# An antibody Fv against a Paraburkholderia response regulator

The target is a response regulator transcription factor from Paraburkholderia, possibly a single domain of it.

Target sequence: MNARFISIVDDDEAVRLAIDTLVRSFGKETLLFASAEEFLVSGLIAETACVLSDIMMDGMSGITMHEKIRELGYTTPMLFLTSFPTRDLTARAMTNGALAVLSKPVDPDMISHWLGIVLDSPR

Starting Fv: VH: EVQLVESGGGVVQPGRSLRLSCAASGFTYSDYVMHWVRQAPGKGPEWVAVISGDGDYTHSADSVKGRFTISRDNSFNTLYLQMNSLGPEDTAVYYCARTSLDFLRRSSPRAFSFWGQGTLVTVSS VL: QSVLTQPPSVSGAPGQRVTISCTGSSSNIGGGQYVHWYQQLPGRAPKLLIFDNNKRPSGVPDRFSGSKSGTSASLAITGLQTEDEAYYYCQSLDISLVALVFGGGTKVTVL

Co-folded model of the target and the binder:
């Protein structure tokens, strides 16, 4: 059995909870993390079907977290959410294989779209 | 229900090695992240290491990095801690611990909801 | 020693309220990381008492409550009972250490 969670990583509690409420309204199970370090120490990479992550966080950035996950051999899908989408950050995220980089506040239809693609692809 | 039972503790001389085991039951073991947490006499707990459900990801505290190795055997529902180069500072009760999956918000994936009874390791000359 | 600082002891008479502080830094509690609390009776393993700052697991009485502000967290015990005599530990995540961190513990004595 595969437990498949949407892991939400954002150091802003209000944003983290808003994203959680939205994702759960699509009928998906979620795990919440206040930092990239918390996600990595949690050891829940294999149980994660998709990561919804901020890019700019205190400590490890979402992009650095993605790179570490890939170094560990995981292909977990990554969807980035950011208030400050620059061309350089977006390019680095997409080169690393992120699904997309979305601006905050996030469009619910965009989240629903990407989660549909990831979770409706059986493994 | 959920049970975690540690074993393998004992008295060892400094510089020696010891391997701890934790037998798990009452849940689908391979679905859960496992941790080791230790507690020296008269002190607060100290987190030691984590291992992912599939066993492919591990991370350990700086105080034990390079000396301790966490591992698991999902065929036998067992968690291990290989402890090398033991010193007096490693004297503690060692617990295996598990978080919960909180899809109904009744517990937390970041807090230790389940602990074993502990096994005592004493490093003494 | 402990990354999170707790007073070594607090005491109260039955029925009273006691509070236990847990003080961290910007790399843990002050940076928005969750705080959890554990009760440890003598000779026993810790038991989860409060998680995610202020939430109670099933079976924990509502006289236990948690709060967090700034770099500190607090556990409150109201209606103190003799069986509450135990050690209490806070726990969080530290992003500089990339590790879970605990307080040194507070002994609650019931007079």

Numbering runs sequentially along each chain, without an antibody numbering scheme. All structures and outcomes here are computed rather than measured, and real binding may differ.

The starting Fv straddles the target helix spanning Glu37 to Ser42. CDR-L3 lies against target Glu37, Glu38 and Val41, while heavy-chain Tyr57 reaches target Leu40, Gly43 and Leu72. CDR-H3 extends over the strands carrying target Phe5 and Glu29 to Leu32. Each design is built on the best so far, the incumbent, and compared with it.

## CDR-H2 at the end of the helix

After heavy-chain p.Val50Ile, the binder is predicted to hold the target far more loosely than the incumbent does. Val50 only grazes target Val41 and Ser42, and the variant cannot be placed reliably. There may be no room for an extra methyl group.

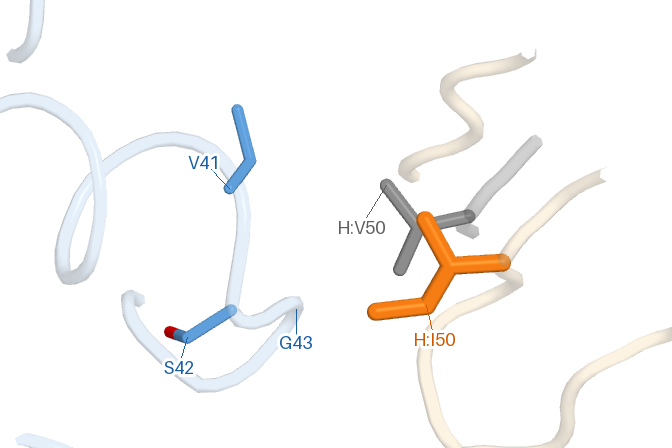
Heavy-chain p.Val50Ile near target Val41, Ser42 and Gly43, with the old side chain gray, the new one orange and target residues blue. In every panel, a dashed line is a polar contact in that particular model; the text follows the consensus of the predictions, so the two can differ.

The takeaway for heavy-chain p.Ser52Gly is that predicted binding improves. Serine skims target Gly43 and Tyr74, while glycine skims Gly43 and Glu47. The gains lie elsewhere: heavy-chain Trp47 meets target Val41, the heavy-chain Gly53 backbone hydrogen-bonds to target Glu47, and heavy-chain Asp54 rests on target Ala46. Glycine plausibly lets the loop settle closer. This design becomes the incumbent.

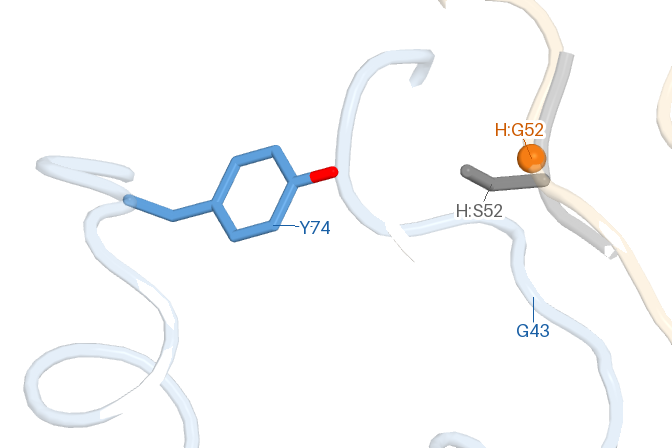
Heavy-chain p.Ser52Gly beside target Gly43 and Tyr74.

## Heavy-chain loops around the helix

Looking at heavy-chain p.Pro109Val, the computed binding verdict is unfavorable. The residue trades target Leu31 for Leu44, and the new heavy-chain Trp47, Gly53 and Asp54 contacts disappear. Proline's rigid ring may help hold CDR-H3 in shape.

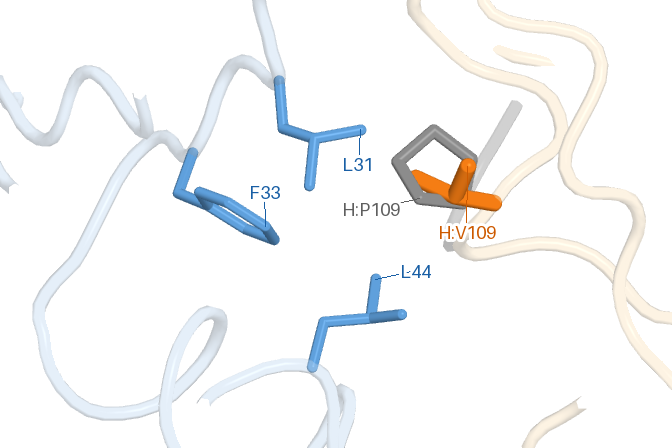
Heavy-chain p.Pro109Val among target Leu31, Phe33 and Leu44.

For the heavy-chain p.Arg110Trp variant, modelled binding strength shrinks sharply. Arginine forms a salt bridge with target Glu38 and a hydrogen bond to the Leu32 backbone, whereas tryptophan simply leans on Glu38 and Val41. The Fv shifts, probably to accommodate the bulky ring. Heavy-chain Arg105 gains a salt bridge to target Glu29, but heavy-chain Arg106 nears the like-charged target Arg24, and the heavy-chain Trp47, Gly53 and Asp54 contacts break.

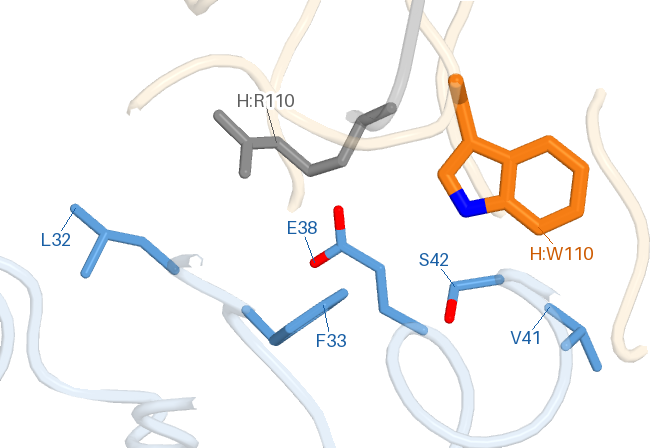
Heavy-chain p.Arg110Trp near target Leu32, Glu38 and Val41.

After heavy-chain p.Asp31Tyr and p.Tyr57Thr together, the expected grip is much looser than the incumbent's. Asp31 hydrogen-bonds to the target Met1 backbone, and Tyr57 spreads across target Leu40, Gly43, Ile45, Leu72 and Tyr74. The variant has no dependable placement, so neither swap can be singled out.

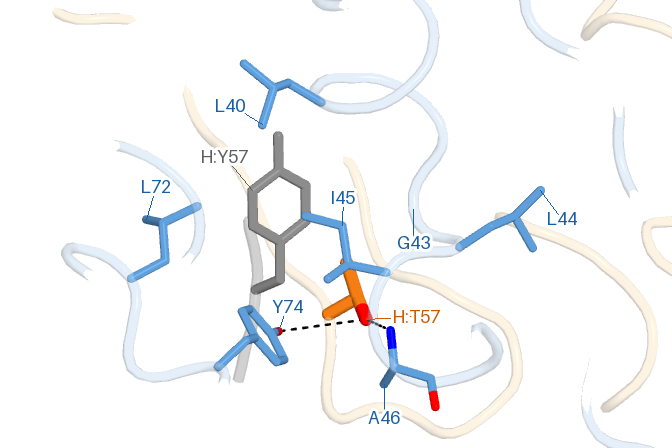
Heavy-chain p.Tyr57Thr facing target Leu40, Ile45, Leu72 and Tyr74.

## CDR-L3 on the helix face

The takeaway for light-chain p.Leu93Val is that modelled binding improves. Leucine touches target Glu37, Glu38 and Val41, while valine keeps only Glu38. The contacts do not explain the gain, though a shorter side chain may ease crowding. The swap is carried forward.

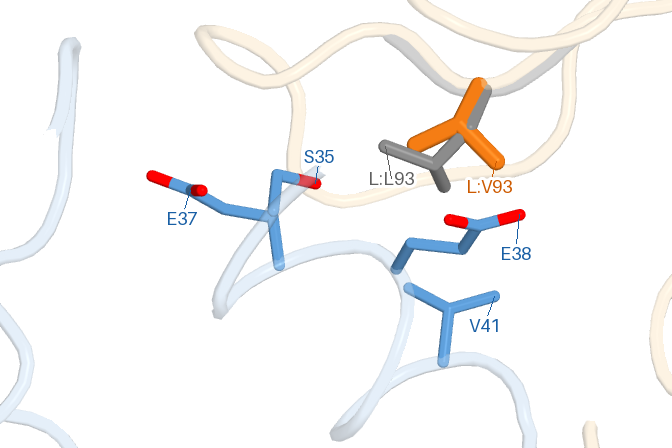
Light-chain p.Leu93Val against target Glu37, Glu38 and Val41.

## The CDR-H2 turn and neighboring loops

Looking at heavy-chain p.Asp54Thr, the predicted verdict on binding is unfavorable. Contact moves from target Ala46 to Met1, and heavy-chain Tyr57 loses its backbone hydrogen bond to target Tyr74. Threonine branches close to the backbone and may distort this turn.

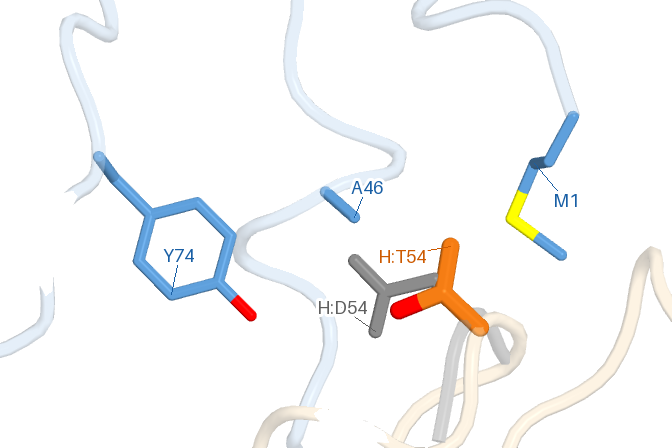
Heavy-chain p.Asp54Thr near target Met1, Ala46 and Tyr74.

For the variant pairing heavy-chain p.Gly53Leu with p.Pro109Val, computed binding strength shrinks greatly. Leu53 presses against target Glu47 in place of glycine's backbone hydrogen bond, and Val109 exchanges target Leu31 for Phe33 and Leu44. Heavy-chain Trp47, Asp54 and Tyr57 also lose contacts. The valine swap is unfavorable alone on an earlier incumbent, so both changes may contribute.

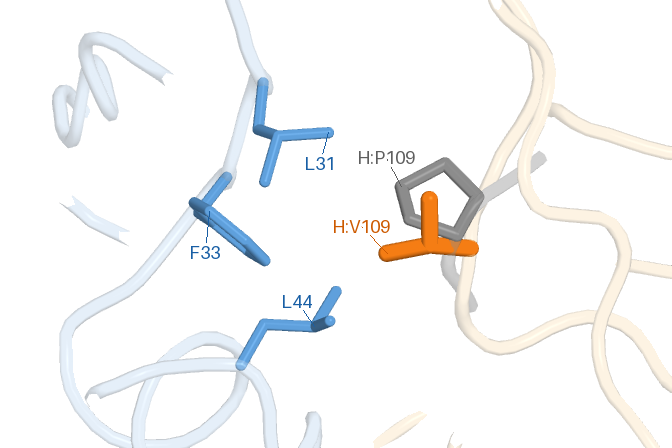
Heavy-chain p.Pro109Val beside target Leu31, Phe33 and Leu44.

After heavy-chain p.Val33Tyr and p.Arg105Phe, the binder is expected to hold on far more loosely. In the incumbent, Val33 sits on target Gly43 and Leu44, and Arg105 lies near target Arg24. Phenylalanine removes that like-charge pairing, yet no trustworthy complex emerges. Either new ring could be too bulky.

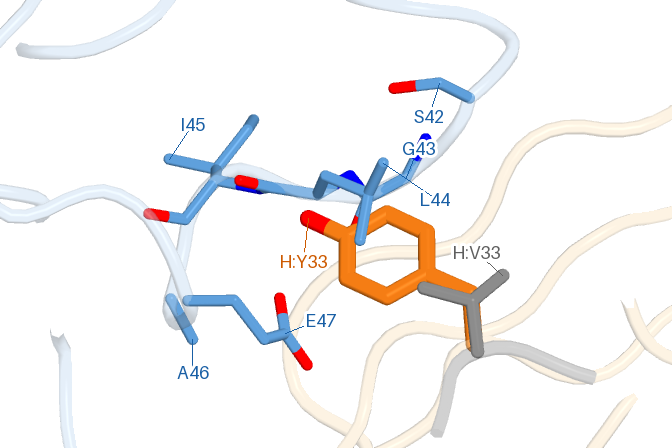
Heavy-chain p.Val33Tyr, overlaid on the earlier design's pose, near target Gly43, Leu44 and Glu47.

The takeaway for heavy-chain p.Gly53Leu alone is that predicted binding deteriorates badly. Packing again replaces the backbone hydrogen bond to target Glu47, with the same losses at heavy-chain Trp47, Asp54 and Tyr57. Leucine therefore suffices for a large setback, suggesting that the turn relies on glycine's small size or flexibility.

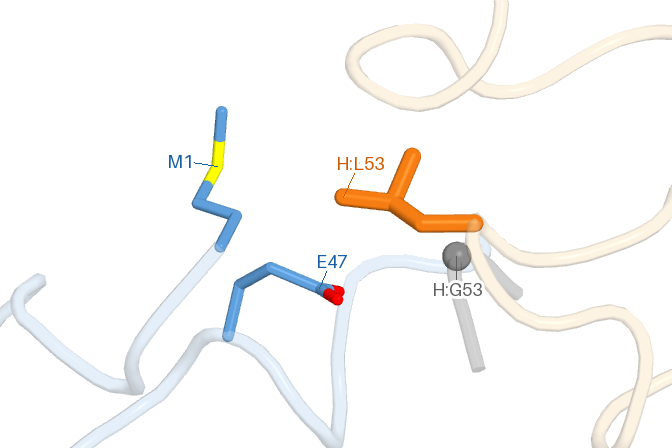
Heavy-chain p.Gly53Leu next to target Met1 and Glu47.

## Along CDR-H3

Looking at heavy-chain p.Leu101Phe, the modelled binding verdict is neutral. The ring keeps leucine's contact with target Phe5 and adds Leu31 and Leu44. The extra hydrophobic contact brings no evident benefit, and leucine stays.

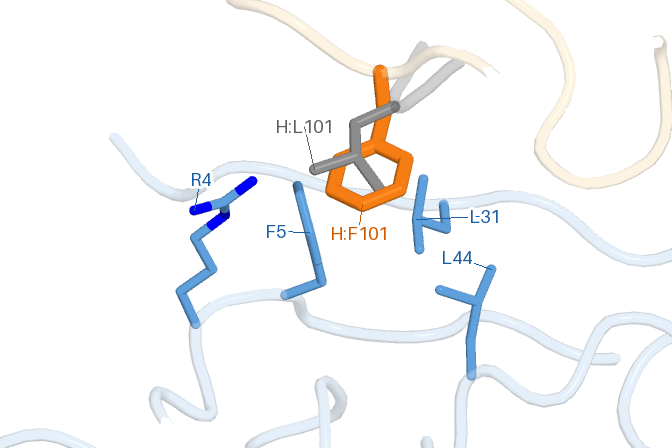
Heavy-chain p.Leu101Phe among target Phe5, Leu31 and Leu44.

For the heavy-chain p.Asp102Asn variant, predicted binding strength persists at about the same level. Neither residue engages the target consistently, which may be why the charge matters little. The incumbent stands.

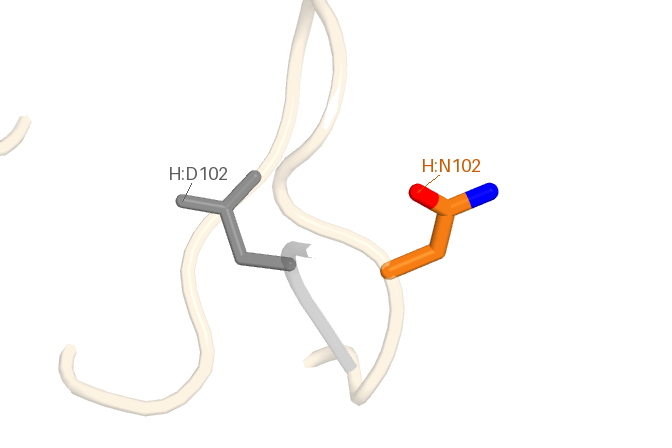
Heavy-chain p.Asp102Asn, with no target residue near enough to draw.

After heavy-chain p.Gly52Glu and p.Arg110Asn, the computed hold is far looser than the incumbent's. Glu52 gains a hydrogen bond to target Tyr74. Asn110 gives up arginine's salt bridge and its bond to target Leu32, instead hydrogen-bonding to the Glu38 backbone and touching Ser42. The heavy-chain Trp47, Gly53 and Asp54 contacts that arrived with Gly52 vanish. Glutamate may be unseating CDR-H2, but this pair cannot establish that.

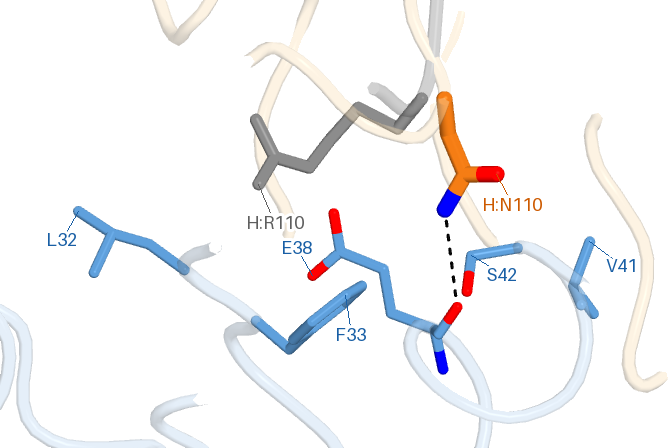
Heavy-chain p.Arg110Asn near target Leu32, Glu38 and Ser42.

## The light-chain loops and CDR-H3

The takeaway for light-chain p.Gln33His is that expected binding deteriorates. Histidine keeps the hydrogen bond to target Ser35 and adds packing against Ala34, Ser35 and Glu38. However, light-chain Tyr34 loses touch with target Ala34, so the ring may be displacing its neighbor.

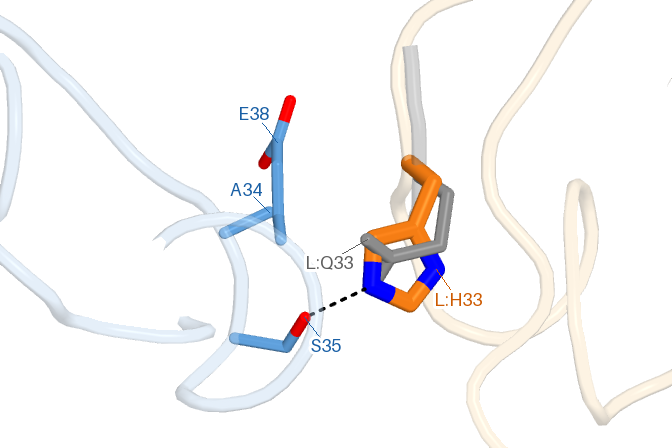
Light-chain p.Gln33His beside target Ala34, Ser35 and Glu38.

Looking at heavy-chain p.Phe103Tyr with light-chain p.Leu100Trp, the predicted binding verdict is strongly unfavorable. Tyr103 retains target Glu29 but loses Phe5 and the backbone hydrogen bond to Arg24. Trp100 stays on target Val41 and adds a hydrogen bond to its backbone, while the heavy-chain Trp47, Gly53 and Asp54 contacts go. Added bulk at either site could be responsible.

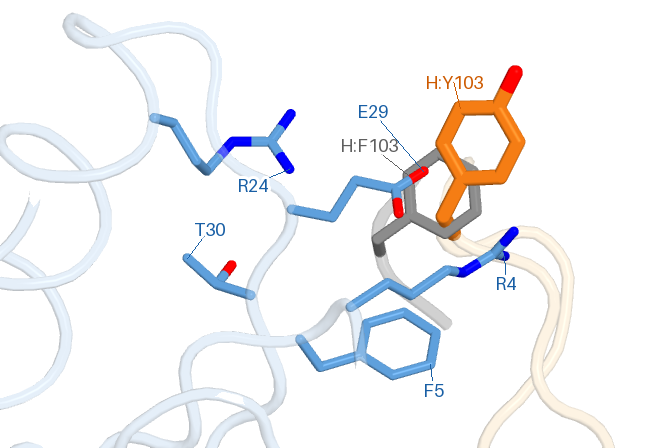
Heavy-chain p.Phe103Tyr near target Phe5, Arg24 and Glu29.

For the variant combining heavy-chain p.Arg110Thr and light-chain p.Ile95Leu, computed binding strength grows. Thr110 forgoes the salt bridge and the bond to target Leu32, but hydrogen-bonds to Glu38 and nestles against Glu38 and Ser42. Leu95 touches target Glu37 and Asp58 as isoleucine does. Light-chain Gln33 and Tyr34 gain hydrogen bonds to the target's Ala34 backbone and Glu13 respectively, and light-chain Val93 reaches target Glu37. The salt bridge appears dispensable, although the gain cannot be assigned to either swap. Both join the incumbent.

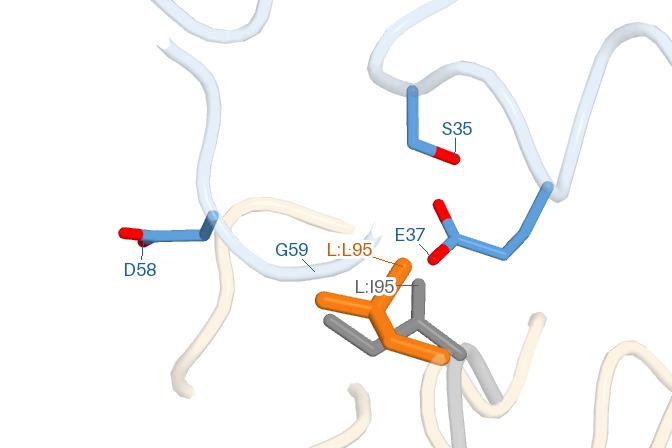
Light-chain p.Ile95Leu against target Glu37, Asp58 and Gly59.

## CDR-H2 over the Leu40 and Leu72 patch of the target

After heavy-chain p.Tyr57Gln, the binder is modelled as holding on far more loosely. Glutamine hydrogen-bonds to the target backbone at Leu40, as tyrosine does, and also at Gly43, Leu44 and Ile45. It loses the packing against target Leu40, Leu72 and Tyr74, and heavy-chain Gly53 lets go of target Glu47. The added polar bonds apparently cannot replace a ring covering a hydrophobic patch.

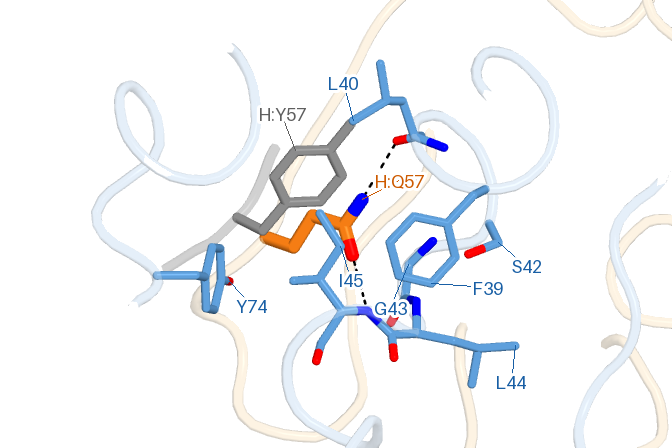
Heavy-chain p.Tyr57Gln among target Leu40, Gly43, Ile45 and Tyr74.

## The whole interface

The best design carries heavy-chain p.Ser52Gly and p.Arg110Thr with light-chain p.Leu93Val and p.Ile95Leu. It is predicted to bind far better than the starting Fv, through a confidently modelled interface.

Final Fv: VH: EVQLVESGGGVVQPGRSLRLSCAASGFTYSDYVMHWVRQAPGKGPEWVAVIGGDGDYTHSADSVKGRFTISRDNSFNTLYLQMNSLGPEDTAVYYCARTSLDFLRRSSPTAFSFWGQGTLVTVSS VL: QSVLTQPPSVSGAPGQRVTISCTGSSSNIGGGQYVHWYQQLPGRAPKLLIFDNNKRPSGVPDRFSGSKSGTSASLAITGLQTEDEAYYYCQSVDLSLVALVFGGGTKVTVL

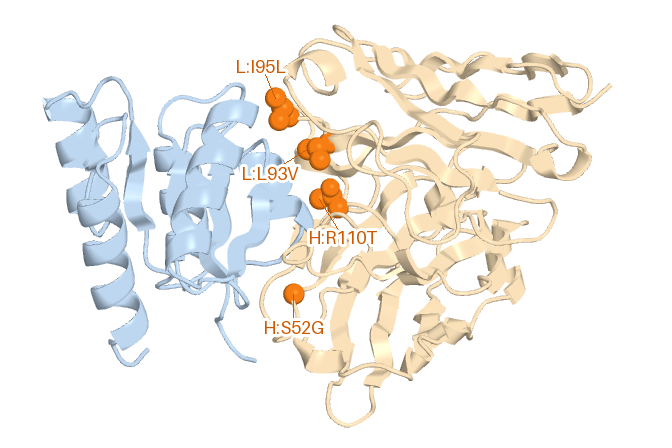
The final complex, with the target pale blue, the binder pale orange and side chains that differ from the start as orange spheres.

The predictions favor a compact heavy-chain CDR-H2, with glycine at 52 and 53, aspartate over threonine at 54, and an aromatic Tyr57 covering target Leu40, Leu72 and Tyr74. Along the helix they favor modest aliphatic side chains, notably light-chain Val93, and the pairing of light-chain Leu95 with a small, polar heavy-chain Thr110 at target Glu38. Over the strands, the favored design keeps heavy-chain Pro109, heavy-chain Phe103 on target Phe5, and heavy-chain Arg105 paired with target Asp20. Heavy-chain 101 accepts leucine or phenylalanine, and 102 aspartate or asparagine.

The predictions argue against added bulk at heavy-chain 50, 53 and 110, and against histidine at light-chain 33. More broadly, they disfavor swaps that gain local contacts while loosening the seating of CDR-H2 on target Ala46, Glu47 and Tyr74.